A binder at this site had to reconcile two kinds of chemistry: strands rich in hydrophobic side chains, and adjoining loops crowded with histidine, glutamate and lysine. Covering such a surface means displacing water from polar groups, which then need new partners. The target was a peptidase S24/S26A/S26B/S26C domain-containing protein from Candidatus Curtissbacteria, possibly a single domain of it, and the binder was a 123-residue nanobody.

Target sequence: MRLLPFSRFIVHEHSMIPAYKPGDHVLTFNWSLPRVGDVVVFMQQGKSFIKRIEKVENGEVFISGDNKKESAKFSPIDQKDIIGKVIFRY

Starting nanobody: EVQLVESGGGLVQAGGSLRLFCAASGFTVSEYSISWLRQAPGKRREWVAIITTGGDTYYADSVKDRFTISRDNAKNTVSLQMNSLKPEDTAIYFCARYDPDGEDVGPGDDEYWGQGTQVTVSS

Backbone model:
Amino acid sequence: MRLLPFSRFIVHEHSMIPAYKPGDHVLTFNWSLPRVGDVVVFMQQGKSFIKRIEKVENGEVFISGDNKKESAKFSPIDQKDIIGKVIFRY
Amino acid sequence: EVQLVESGGGLVQAGGSLRLFCAASGFTVSEYSISWLRQAPGKRREWVAIITTGGDTYYADSVKDRFTISRDNAKNTVSLQMNSLKPEDTAIYFCARYDPDGEDVGPGDDEYWGQGTQVTVSS
């Protein structure tokens, strides 16, 4: 469980267009369990990312970007790497 | 020091065109994703376009097929070609870079952007 229940982030990149755009501010709730359809912020190798949960299977969390023009594929992540679930965009 | 300076704004008739420029100093534009954003009086800042480090481009639906973002690495600039301008495009336009490179999101106010350039589209 993360120490703080909420965190604030600014979207830098294009992976979640049109739902989240560069310059958007988001608030995460950090004490939730991952569920399909959630948008989450997670950390990999000291960098932070925003993606949507597509499925949770055998302890792995499978993610995708919302941007349909992007063909990138993403490796599954460990639940422990999730910082929080996006609950508000402002 | 990291700086971004926008230019090329002005007054133009609806249906006209303008080209905006974003001159970068203190960093290399090809090493970061660079976005254009705009803000009209009394409205929230709105994302317009992004060019990625790899050269891929993405646009807000409201400007798609009318605006083109491009990068000139030799001049260390990013530009926004704006065609078929509408009164709704009237705004101050900013180019922006976010730290650090290679992340989707970052904490706080790690934004770099300049004073902006005014675009006014008359009917």

Nothing here was measured; the structures were predicted, and every binding outcome was inferred from them. Numbering runs sequentially along each chain rather than by an antibody scheme.

In the starting model, the nanobody's CDR3 lay against target residues F9 to S15 and K47 to K51, while CDR1, CDR2 and part of the framework met the neighbouring loops. Each mutant was built on and compared with the reference, meaning the best design up to that point.

The first mutant, D99L in CDR3, was predicted to bind more weakly than the start. D99 had formed a backbone hydrogen bond with target H12, and the leucine version could not be placed reliably. Leucine keeps the same backbone atoms, so that contact alone did not explain the loss.

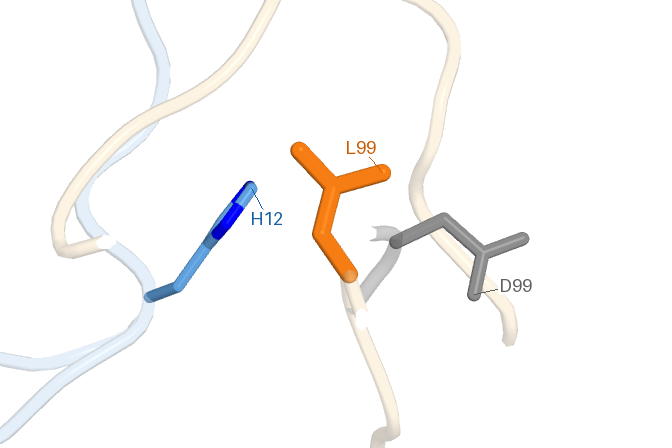
D99L beside target H12, with the old side chain in gray, the new one in orange and the target in blue. These views use one predicted model apiece and draw its polar contacts as dashes; only those that persist from model to model count as bonds in the text.

With D104S, also in CDR3, predicted affinity fell sharply. The aspartate had made a salt bridge with target K51 and hydrogen bonds to S15 and the I50 backbone, while resting against F49 and I50 and pairing its main chain with H12, E13 and S48. The mutant's orientation was uncertain. Serine, short and neutral, probably could not sustain that network.

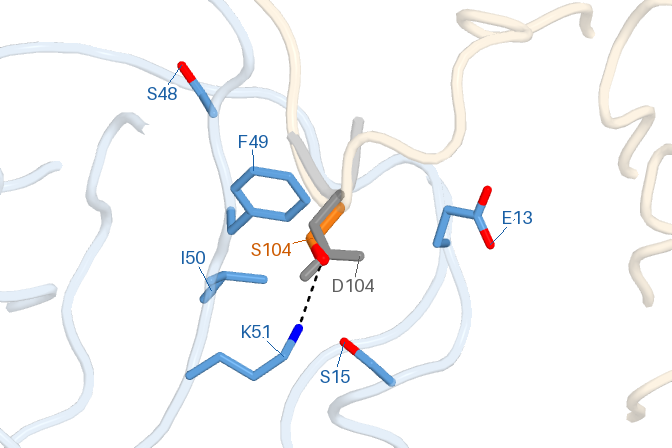
D104S among target E13, S15, S48, F49, I50 and K51.

Next door, V105W was predicted to be very harmful. The valine had nestled among target F9, I10, V11, V41, F49 and I50, its backbone hydrogen-bonded to that of S48. No dependable complex emerged with tryptophan, whose indole was presumably too large to fit while the backbones stayed paired.

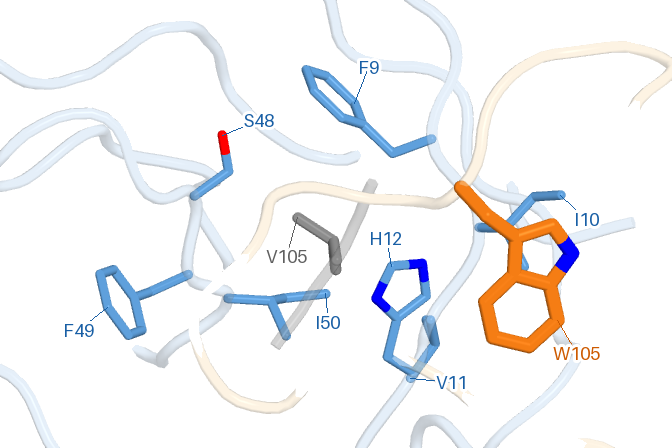
V105W laid onto the reference pose, with target F9 to H12 and S48 to I50.

The CDR3 edit D110S improved predicted binding and gave a new reference. D110 had held no steady contact with the target, and the serine only grazed target H12. So faint a contact explained little, although shedding an unpartnered charge near the interface may have helped.

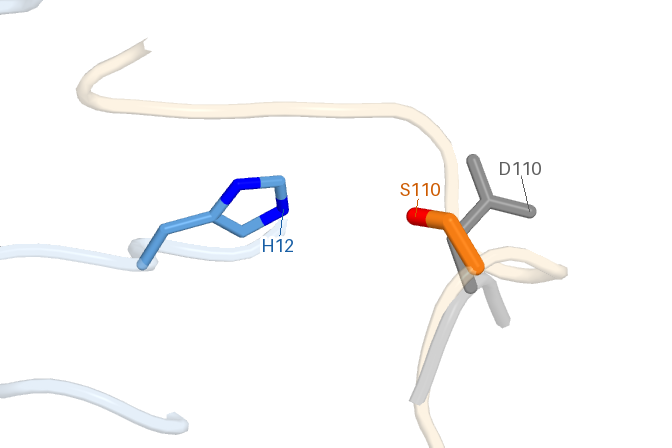
D110S near target H12.

On that background, E103P in CDR3 underperformed badly in silico. The glutamate had leaned on target K47 and hydrogen-bonded to the S48 backbone, whereas the proline mutant found no convincing placement. Either those contacts mattered, or proline, which restricts the backbone and lacks an amide hydrogen, did not suit the loop.

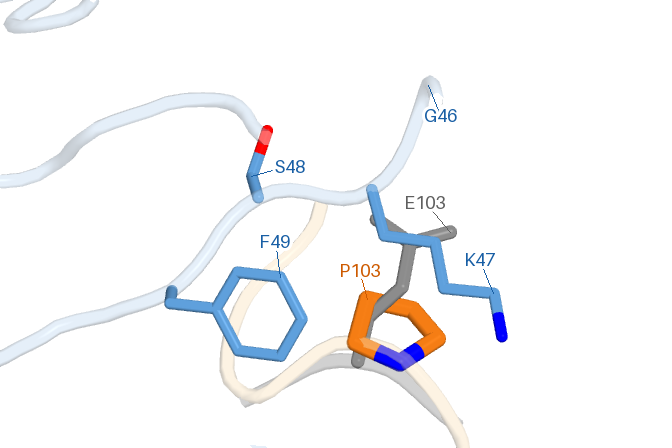
E103P alongside target G46, K47, S48 and F49.

Predicted binding was greatly reduced by V105Y. The valine's close fit between the target strands gave way to an unreliable model of the complex. As with tryptophan, the likely trouble was an aromatic ring in a space suited to a small aliphatic group.

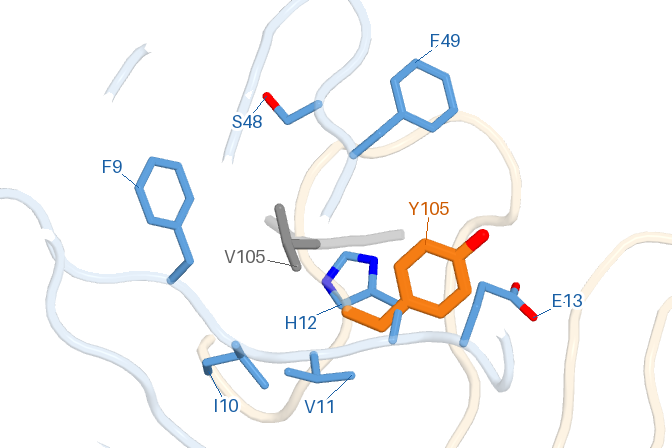
V105Y superimposed on the reference pose, with target F9 to E13, S48 and F49.

E103A outperformed the reference in silico and was carried forward with D110S. Alanine still touched target K47 but gave up the hydrogen bond to S48, and binder D101 gained a backbone hydrogen bond to K47. The glutamate side chain was evidently dispensable, which pointed to proline itself as the problem in E103P.

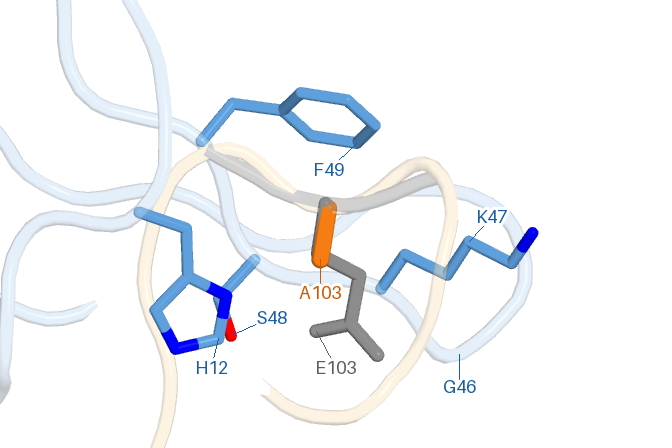
E103A with target H12 and G46 to F49.

In CDR1, S35I sent predicted affinity steeply down. The serine had only brushed target P22, and the isoleucine mutant had no well-defined binding mode. That marginal contact could not account for the drop; perhaps the larger, branched side chain disturbed the nanobody's own packing.

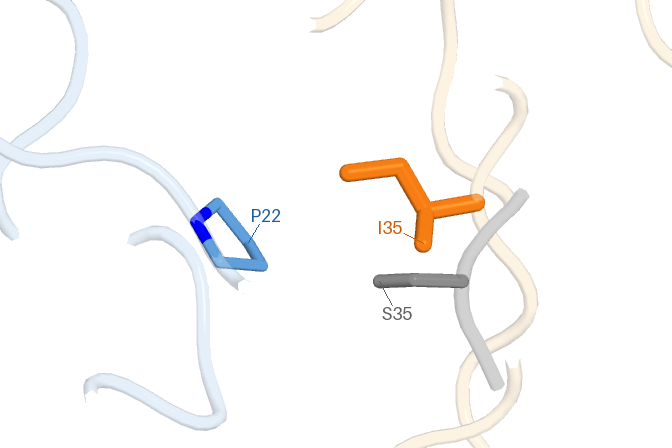
S35I near target P22.

Another CDR1 mutant, S33D, was predicted to bind far more weakly. S33 had hydrogen-bonded to target E13, and with aspartate the complex became uncertain. The edit would put one carboxylate beside another in place of a hydroxyl donor, making repulsion a plausible cause.

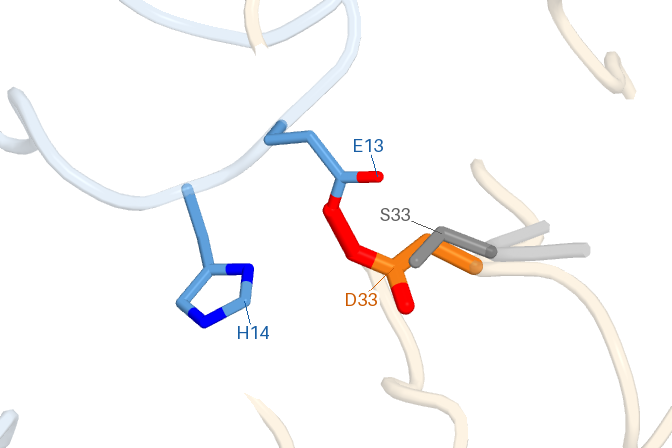
S33D beside target E13 and H14.

Back in CDR3, G106R was predicted to be severely harmful. The glycine had paired its backbone with that of target I10 and made a further main-chain hydrogen bond to H12. Arginine yielded no trustworthy arrangement, suggesting that this close approach left little room for a side chain.

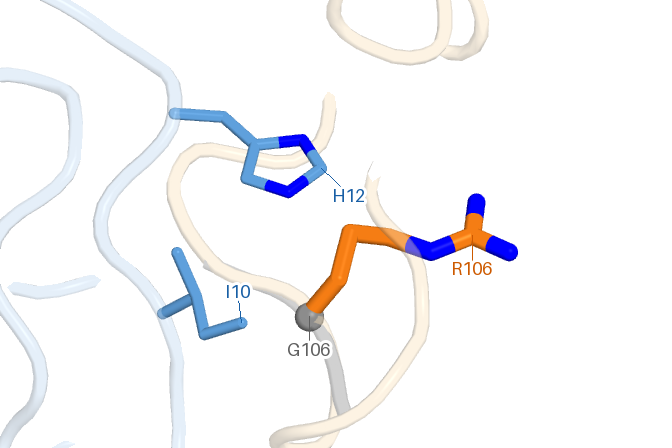
G106R with target I10 and H12.

G106V likewise cut predicted affinity drastically. The glycine's bonds to target I10 and H12 again gave way to a poorly determined complex. Since a modest, neutral residue also failed, arginine's charge was unlikely to be the whole story. The position seemed to need glycine's size or its backbone freedom.

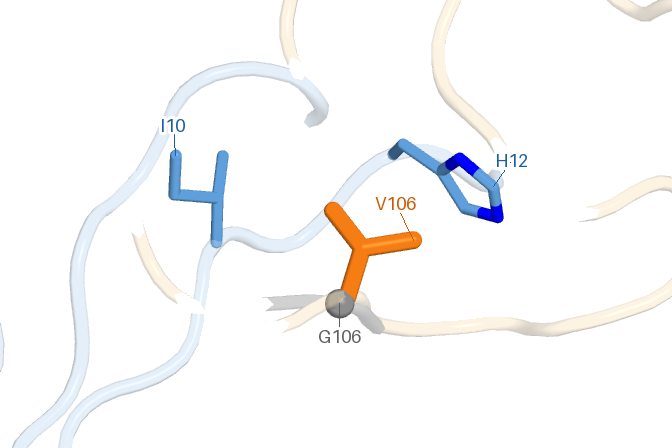
G106V with target I10 and H12.

V105T underperformed the reference by a wide margin in silico. Threonine kept the packing against target F9, I10, V11 and I50 and the backbone pairing with S48, even adding hydrogen bonding to S48, but it lost the packing against V41 and S48. The two side chains are nearly the same shape, so the cost probably came from putting a hydroxyl in a hydrophobic pocket.

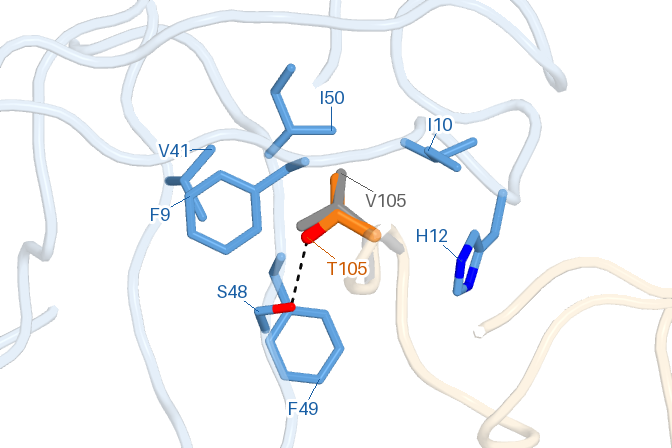
V105T among target F9, I10, H12, V41 and S48 to I50.

With D101S in CDR3, predicted affinity rose substantially, and this mutant became the reference. Serine preserved the backbone hydrogen bond to target K47, while binder D99 lost its backbone bond to target H12. These contacts did not explain the gain. One possibility was less repulsion within an acidic loop.

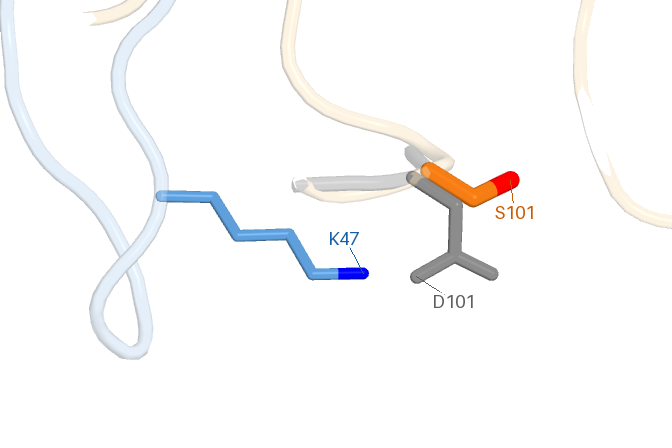
D101S beside target K47.

E111Q, late in CDR3, left predicted binding essentially unchanged and was not kept. Glutamate and glutamine both lay against target I10, a contact that apparently depended on their shared shape more than on charge.

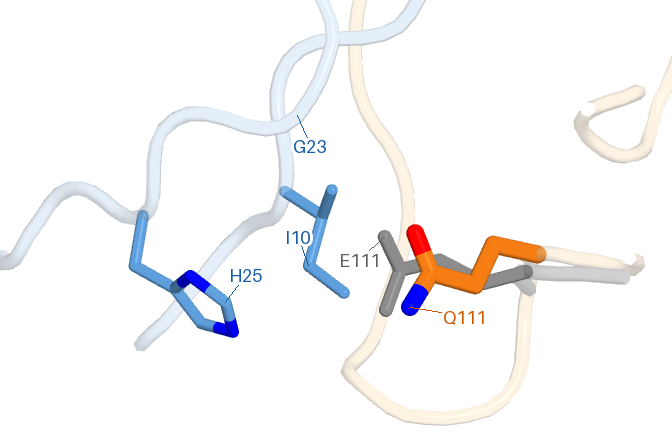
E111Q with target I10, G23 and H25.

The D104Y mutant was predicted to bind much more weakly. In the reference, the aspartate still linked target S15, K51 and the I50 backbone; with tyrosine, the nanobody could not be positioned with confidence. A small and a large replacement had now both failed, consistent with a need for a compact carboxylate.

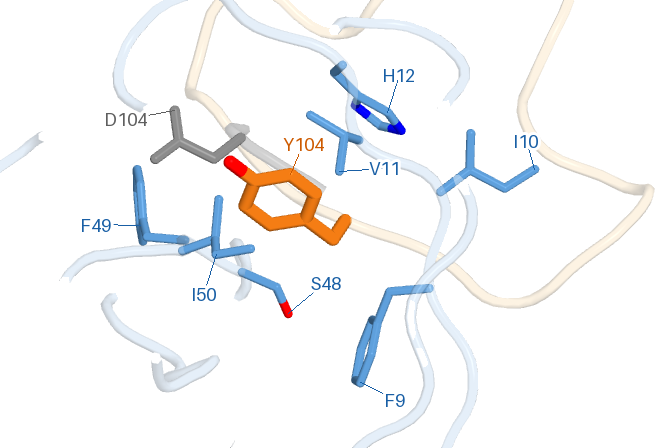
D104Y laid onto the reference pose, with target F9 to H12 and S48 to I50.

P107E in CDR3 was predicted to be harmless but offered no clear advantage, so the reference stood. Proline had only skimmed target I10, whereas glutamate formed a salt bridge with R2 and lay against F9. Those additions may have been offset by the loss of proline's rigidity or the cost of desolvating a charge.

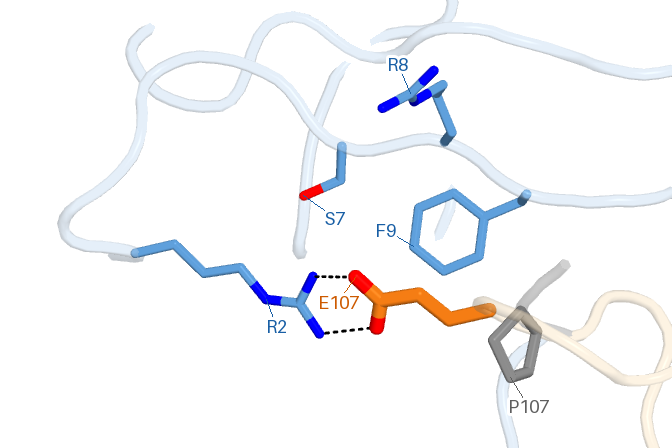
P107E with target R2, S7, R8 and F9.

A103P strongly reduced predicted binding. Alanine had rested against target K47, and proline again left the complex ill-defined. This time there was no glutamate to lose, which strengthened the inference that the backbone here could not accommodate proline.

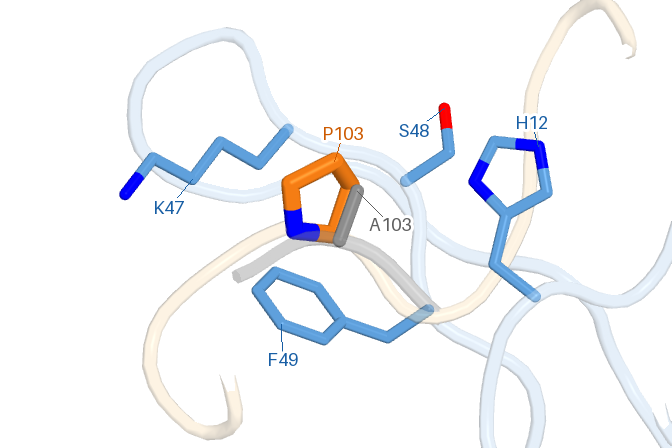
A103P alongside target H12, K47, S48 and F49.

The best design overall therefore carried D101S, E103A and D110S. It far outperformed the start in silico and had a confidently modelled interface, in which S110 now hydrogen-bonded to target H12.

Final nanobody: EVQLVESGGGLVQAGGSLRLFCAASGFTVSEYSISWLRQAPGKRREWVAIITTGGDTYYADSVKDRFTISRDNAKNTVSLQMNSLKPEDTAIYFCARYDPSGADVGPGDSEYWGQGTQVTVSS

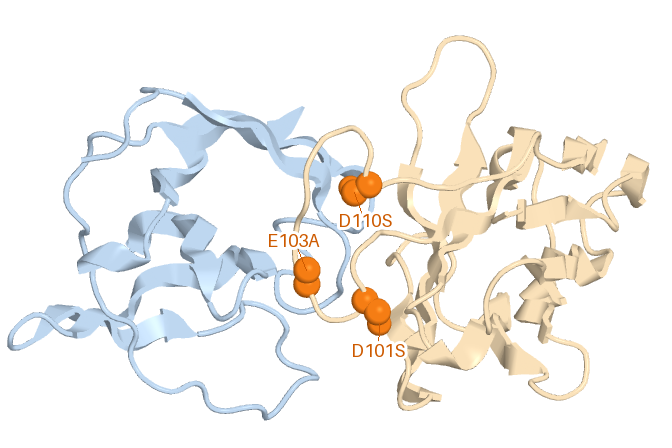
The whole final complex, with the target in pale blue, the binder in pale orange and side chains that differ from the start as orange spheres.

Taken together, the predictions favored a binder whose CDR3 positions 104 to 106 paired backbone to backbone with the target. That stretch called for aspartate at 104 to engage target S15, K51 and the I50 backbone, a compact nonpolar valine at 105 to sit between the strands, and glycine at 106 to approach I10 and H12. Binder W47, Y58 and Y98 supplied aromatic packing around this core, though none was varied.

On the flanks, the models preferred small neutral residues to acids: serine at 101 and 110, and alanine at 103. This was no general rule about charge, since adding an acid at 107 or removing one at 111 made little difference. In CDR1, serine was favored at 33, facing target E13, and at 35. The changes to avoid, by these predictions, were an acid at 33, added bulk at 35, leucine at 99, proline at 103, loss of the carboxylate at 104, an aromatic or polar residue at 105, and a side chain at 106.